Fitting a minibinder to a helical surface of a cyclic nucleotide-binding protein

An exposed helix that mixes methionines and branched hydrocarbon side chains with glutamines and lysines poses a problem in both shape and solvation. A partner must cover the nonpolar surface while accommodating polar groups that would otherwise bond to water. The cyclic nucleotide-binding protein of a Hyphomicrobiales bacterium presents such a site, approached here with a 66-residue minibinder. Every structure described, and every gain, loss or tie, is computed rather than measured.

The target sequence is: MSLDEDIKFFSRVELFQEFSLEQLRLLAFGAERKLYRDGEIVFHQGDLSNGGYVLLSGKIDLILKDDKKIIESLGENALIGELALISSNRRSATAIAKGQVHLIFISRDLFRRMLSEYPELATLLQARIQKNVQSMLIKMTDVQTKLNKIKNLSLE

The starting binder is: DLDAFIELLEILSRFIEALETGDPEAMKEAIKEVEELADRNPDNSEFFREVAAVLKEKFEKFLESQ

This is the structural model for those sequences.
């Protein structure tokens, strides 16, 4: 697959839709292709992140711990771990390949170097970060609700 | 400033982890860190203080549930 094809594919990913050709070229050049077989684990819940993945082909299931509850199934053009591109955080789920899966890994170091080269992206990313903050605040409400439910069941 | 927003995401991740493990000292430290971030970033201080206020609310609810 050529660099130009990777650039074209990146332009279909929501986050990257407003990136320039030059910016997409930097990502495509520095990114790393990875192949996973059915059932292989891309990362475990709780792992410290170092980047995000773009799903070129195949399916990824996001699963909570060992209860194997699938919380999301992702297909082509998905960006897995968007926040991991910009900040260090723990993976909130285990990512498992369903069938043969082709990923492109974008390290946080690569993404931060791109931001250094193209500071005009800062405003775009600040807006997306604000949206992600709102989602995290909602997630905190869900965590508190689940903890209270478990505590109440235990106290019977 | 983008770096400040990145730092905020890291603080929030730690707050969520503290909430999940029931660690009130880590929750308080995260709230303090957001308030300090607001102080260092006057252009965005209103937003950061709003986030800190939400974290304080979540912390108070956690304490009530103990």
């Amino acid at each position: 697959m050529s660099l130009d094809e990777d650039i074209k594919f990146f332009s279909r990913v929501e986050l990257f839709q407003e990136f320039s050709l030059e910016q997409l070229r930097l990502l495509a050049f520095g990114a790393e292709r990875k192949l996973y077989r059915d059932g292989e684990i891309v990362f475990h819940q709780g792992d410290l992140s170092n980047g995000g993945y773009v799903l070129l082909s195949g399916k990824i299931d996001l699963i909570l711990k060992d209860d194997k509850k699938i919380i999301e199934s992702l297909g082509e053009n998905a960006l897995i771990g968007e926040l991991a591109l910009i900040s260090s955080n723990r993976r909130s789920a285990t990512a498992i390949a369903k069938g043969q899966v082709h990923l492109i890994f974008i390290s946080r170091d690569l993404f931060r170097r791109m931001l250094s080269e193209y500071p005009e992206l800062a405003t775009l990313l600040q807006a997306r970060i604000q949206k992600n903050v709102q989602s995290m605040l909602i997630k905190m409400t869900d965590v508190q609700t689940k903890l209270n439910k478990i505590k109440n069941l235990s106290l019977e | 400033d983008l770096d400040a927003f990145i730092e905020l995401l890291e603080i929030l991740s730690r707050f969520i982890e503290a909430l999940e493990t029931g660690d009130p000292e880590a929750m308080k430290e995260a709230i303090k860190e957001v308030e300090e971030l607001a102080d260092r970033n006057p252009d965005n201080s209103e937003f950061f203080r709003e986030v800190a206020a939400v974290l304080k609310e979540k912390f108070e609810k956690f304490l009530e549930s103990q």

The binder lays its first and third helices along the target helix that bears Gln126, Val133, Met136 and Met140. Its first helix also reaches a neighboring target patch at Leu83, Ile86 and Ser87. Throughout, residues numbered up to 66 are the binder's, and higher numbers are the target's. Each step modifies the best design so far, the incumbent, and is judged against it.

The first step models S13K, which appears to leave binding about the same. Ser13, in the first helix, only grazes target Asn89 and Met136, and the longer lysine does no more against Leu83 and Met136. Serine stays.

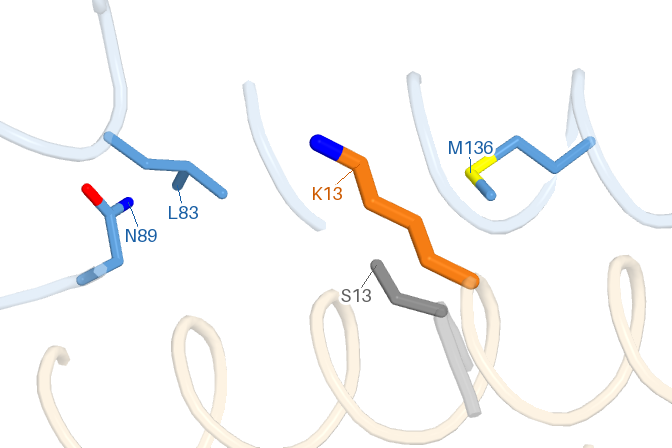
S13K is shown with the old side chain in gray, the new one in orange, and target Leu83, Asn89 and Met136 in blue. Each close-up shows one of several predicted models, with close polar atoms joined by dashes; the text follows the consensus of the predictions, so the two can differ.

The predicted effect of E17L with Q66N is neutral. Position 17 has no lasting contact as glutamate or leucine, so the added hydrocarbon covers nothing on the target. At the binder's tail, asparagine gives up a faint contact with target Lys151. Neither replacement is kept.

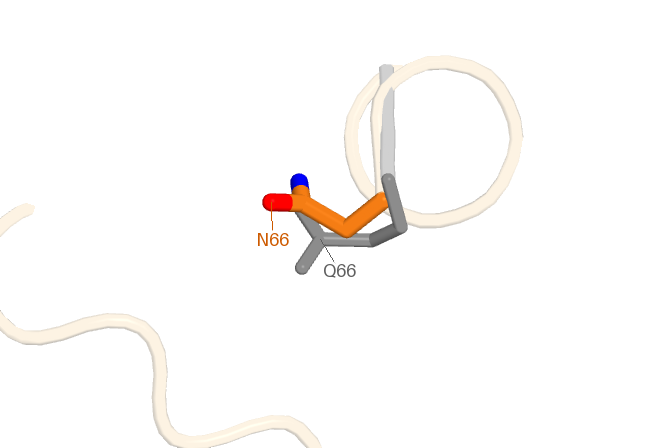
Q66N is shown with the old binder laid onto the new pose and no target residue near enough to draw.

The variant with D1S and S65A is expected to bind about as well as the incumbent. Ser1 loses the backbone hydrogen bond to target Gln126 at no evident cost. Ala65 retains the one to target Lys151, which needs no serine hydroxyl. The starting design stands.

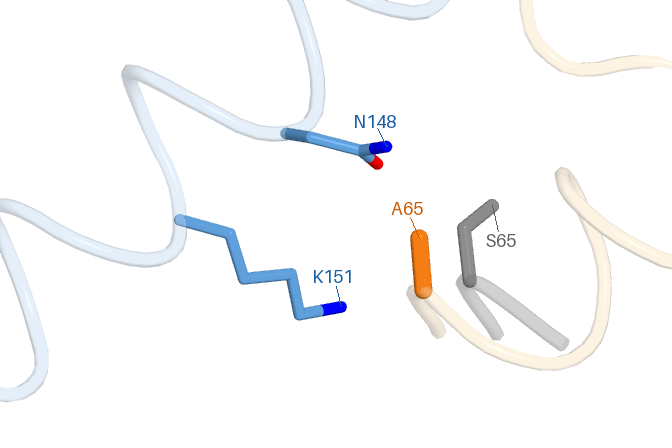
S65A is shown with target Asn148 and Lys151.

For this binder, L12A is predicted to help binding. Leu12, in the first helix, lies against target Val133, Met136 and Met140, whereas alanine rests on Met136 alone. Contacts shift around it: binder Val51 takes over from Phe47 at Val133, Phe47 reaches Gln134, and Glu10 forms a hydrogen bond to Ser87. The smaller side chain plausibly lets its neighbors settle better against the target. This variant becomes the incumbent.

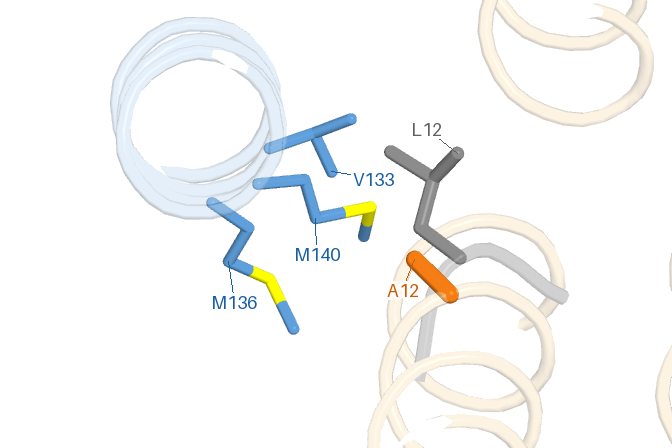
L12A is shown with target Val133, Met136 and Met140.

The next step models S13K again, now beside Ala12, and binding appears essentially unaffected. Lysine does lean on target Met136 this time, presumably through its methylene groups, but the contact brings no clear benefit. Ser13 is retained.

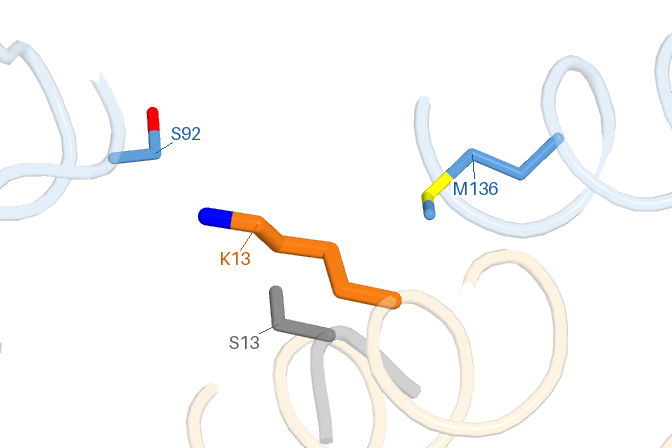
S13K is shown with target Ser92 and Met136.

The computed effect of L8I with F47M is a reduction in binding. Isoleucine, branched nearer the backbone, only brushes the target Val133 that Leu8 covers. In the third helix, Met47 keeps Gln130 but lacks the phenyl ring's contact with Gln134, and Val51 also leaves Val133. Looser packing is a likely cause, though either replacement could be responsible. Both are discarded.

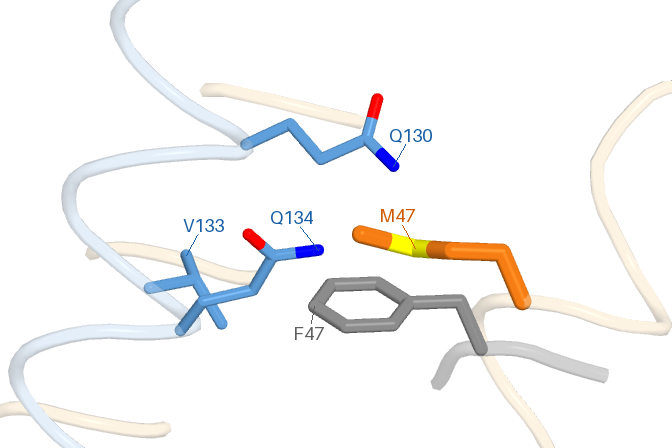
F47M is shown with target Gln130, Val133 and Gln134.

The variant combining E10L, I16L and S65M is predicted to bind better. Leu10 trades glutamate's hydrogen bond to target Ser87 for nonpolar contact with Leu83. Leu16 keeps Met140 and shifts from Met136 to Lys139 and Val143. Ser65 has no steady partner in the incumbent, but methionine reaches Leu147 and Asn148, and a backbone hydrogen bond to Lys151 returns. Broader hydrophobic coverage may explain the gain, which belongs to the set as a whole. All three are carried forward.

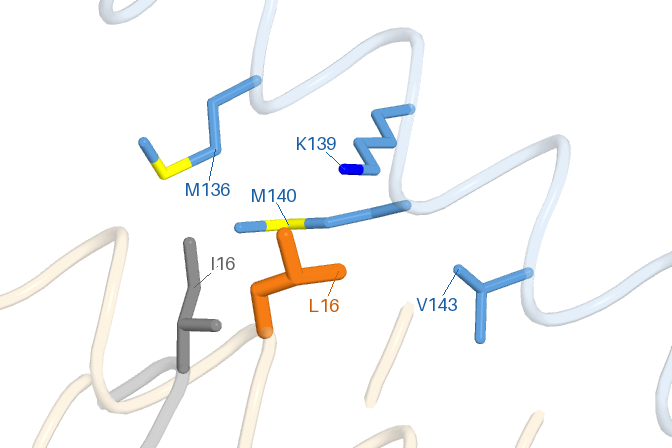
I16L is shown with target Met136, Lys139, Met140 and Val143.

In the model, D43G is binding-neutral. This binder loop position has no steady contact with the target as either aspartate or glycine, and the incumbent is unchanged.

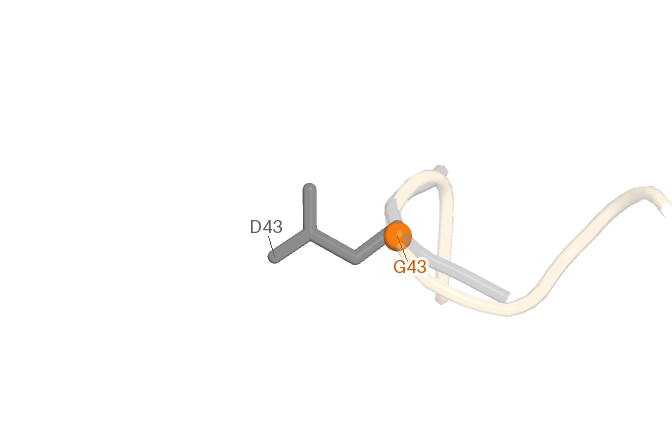
D43G is shown with no target residue near enough to draw.

Modeled together, D1T and F15T appear to impair binding. Thr1 loses the backbone hydrogen bond to target Gln126, while Thr15 still meets Met140, although with a much smaller side chain. Since the same bond is lost harmlessly in the D1S step, suspicion falls on removing the aromatic ring, a good partner for methionine, but this step does not isolate it. Neither is kept.

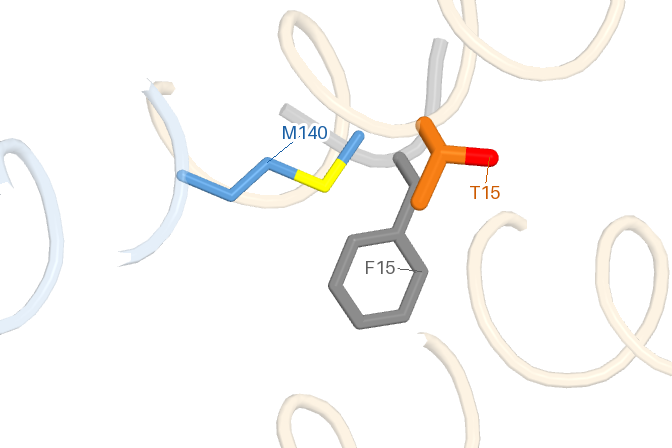
F15T is shown with target Met140.

The predicted effect of A12W, F47E and M65E together is a large reduction in binding. No reliable bound arrangement emerges, so new contacts cannot explain the result. Bulk beside target Met136 and Met140 could contribute, as could carboxylates in place of the packing side chains of Phe47 and Met65. The incumbent stands.

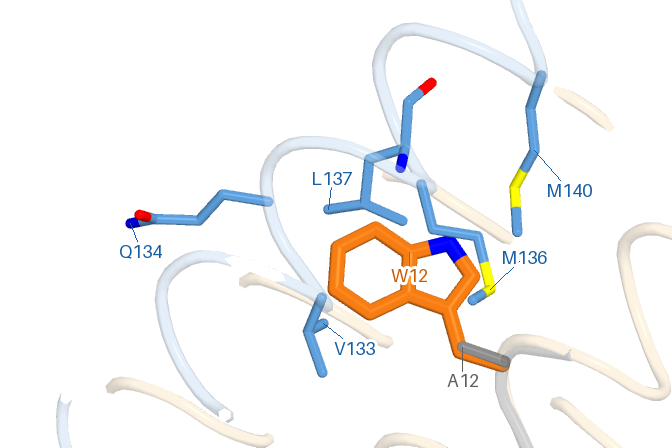
A12W is shown with the variant laid onto the earlier design's pose, near target Val133, Met136, Leu137 and Met140.

The variant with L2A and L55Q is expected to bind far worse. Leu2 spans target Ala122, Leu125 and Gln126, but alanine reaches only Ala122. In the third helix, polar Gln55 gives up leucine's contact with Met140. Nonpolar packing is thus lost in separate places, and either loss may account for the decline. Both leucines stay.

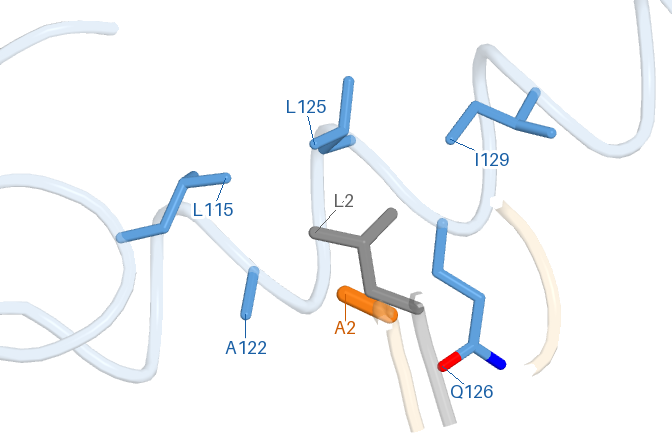
L2A is shown with target residues including Ala122, Leu125 and Gln126.

For this binder, F5W, L16F and L55K together greatly hinder predicted binding. Trp5 keeps target Gln126, Ile129 and Gln130, and Phe16 keeps Lys139, Met140 and Val143, so the larger side chains find no new partners. Lys55 merely skims Leu137 and Met140, and binder Leu9 loses Asn132 and Val133. Crowding and a charge beside nonpolar surface are both plausible causes. The set is rejected.

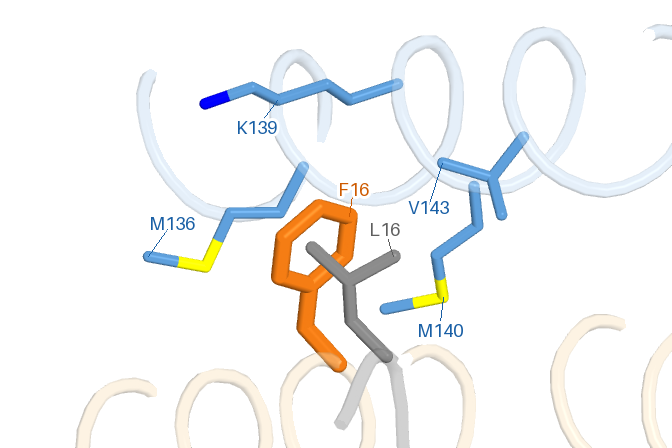
L16F is shown with target Met136, Lys139, Met140 and Val143.

The next step models I6V with L9D, and the pair appears to enhance binding greatly. Ile6 rests on target Ile86, while the smaller valine also engages Leu83 and Ser87. Asp9 keeps Ile129 and Val133 and exchanges Asn132 for Leu83. Nearby, binder Leu2 gains Ile86, Leu10 gains Asn89, and Asp3 forms a hydrogen bond to Ser87. A carboxylate among hydrocarbons is normally costly, and the contacts do not explain why it is tolerated here. Shorter side chains may let the first helix sit closer to this patch. Both replacements enter the incumbent.

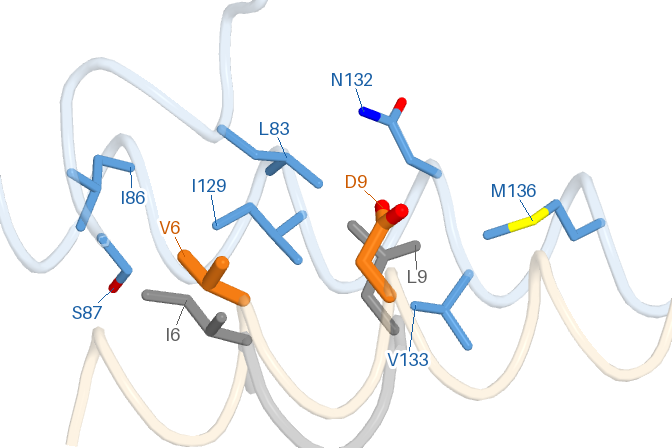
L9D and I6V are shown with target residues including Leu83, Ile86, Ser87, Ile129 and Val133.

The computed effect of L2Y, F47H and K61S is a large drop in binding. Tyr2 reaches target Leu115 but leaves Gln126. His47 makes only glancing contact with Gln130 and Gln134, as does Ser61 with Gln144, where phenylalanine and lysine sit firmly. The hydrogen bonds from Asp3 to Ser87 and from Met65 to Lys151 also disappear, suggesting disruption along the whole interface. None is adopted.

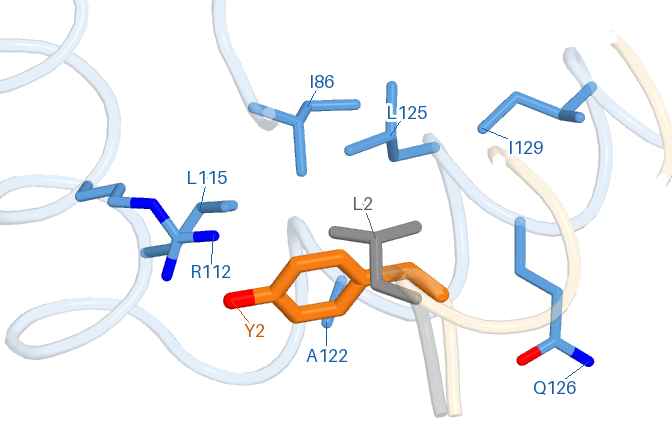
L2Y is shown with target residues including Ile86, Leu115, Ala122, Leu125 and Gln126.

The variant with D9L, K58P and M65A is predicted to bind far worse. Leu9 regains target Asn132, but the binder's contacts with Ser87 and Asn89 fall away. Pro58 forfeits lysine's packing against Met140 and its hydrogen bonds to Thr141 and Gln144, and may distort the third helix. Ala65 no longer reaches Leu147 or Asn148. With so much changed, the step cannot establish the worth of Asp9 alone. The incumbent is retained.

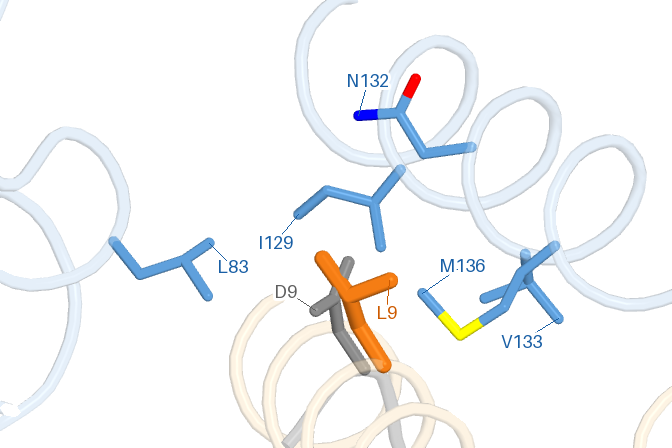
D9L is shown with target Leu83, Ile129, Asn132, Val133 and Met136.

On its own, A12W severely hinders predicted binding. Tryptophan touches target Val133, Met136, Leu137 and Met140, where alanine meets only Met136. Yet binder Asp3 and Val6 lose Ser87, and Asp9 loses Val133. The indole probably acts as a wedge, consistent with the earlier advantage of alanine over leucine. Ala12 stays.

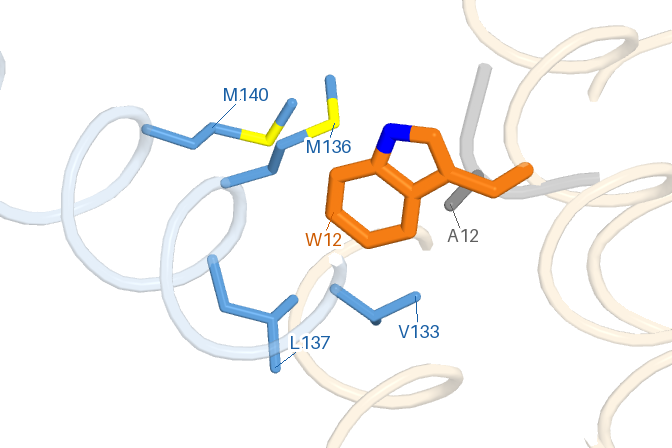
A12W is shown with target Val133, Met136, Leu137 and Met140.

The best design overall carries I6V, L9D, E10L, L12A, I16L and S65M. It is predicted to bind far better than the starting binder, and its interface is modeled with confidence.

Its sequence is: DLDAFVELDLIASRFLEALETGDPEAMKEAIKEVEELADRNPDNSEFFREVAAVLKEKFEKFLEMQ

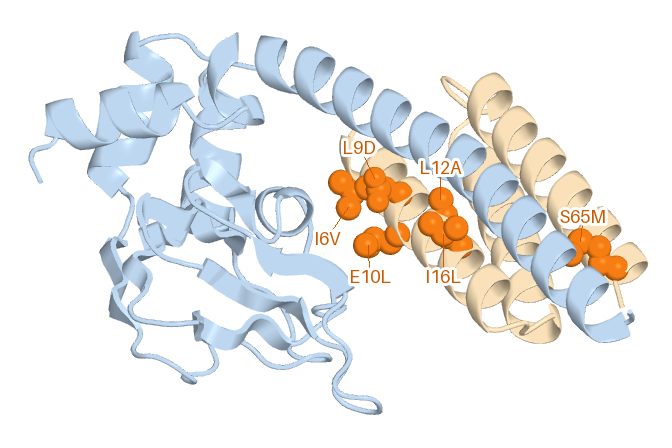
The final complex is shown with the target in pale blue, the binder in pale orange, and side chains that differ from the start as orange spheres.

The predictions favor a binder that covers the length of the target helix with mostly nonpolar side chains. Leu2, Phe5, Leu8 and Phe47 serve the stretch from target Ala122 to Gln134. Phe15, Leu16, Leu19 and Leu55 surround Met140, and the long Met65 extends the coverage to Leu147. Position 12 should be small, the preference best supported by single replacements. Near target Leu83, the favored combination is Val6 and Asp9, supported only as a pair, alongside Leu10. Polar links flank this core: binder Asp3 bonds to Ser87 and forms a salt bridge with Arg112, while Lys58 bonds to Thr141 and Gln144.

The predictions argue most directly against bulk at position 12, even when it touches more of the target. Less certainly, because the replacements come in groups, they disfavor trimming Leu2 or Met65, giving up the phenyl rings at 15 and 47, enlarging positions 5 and 16, making position 55 polar, and placing proline at 58.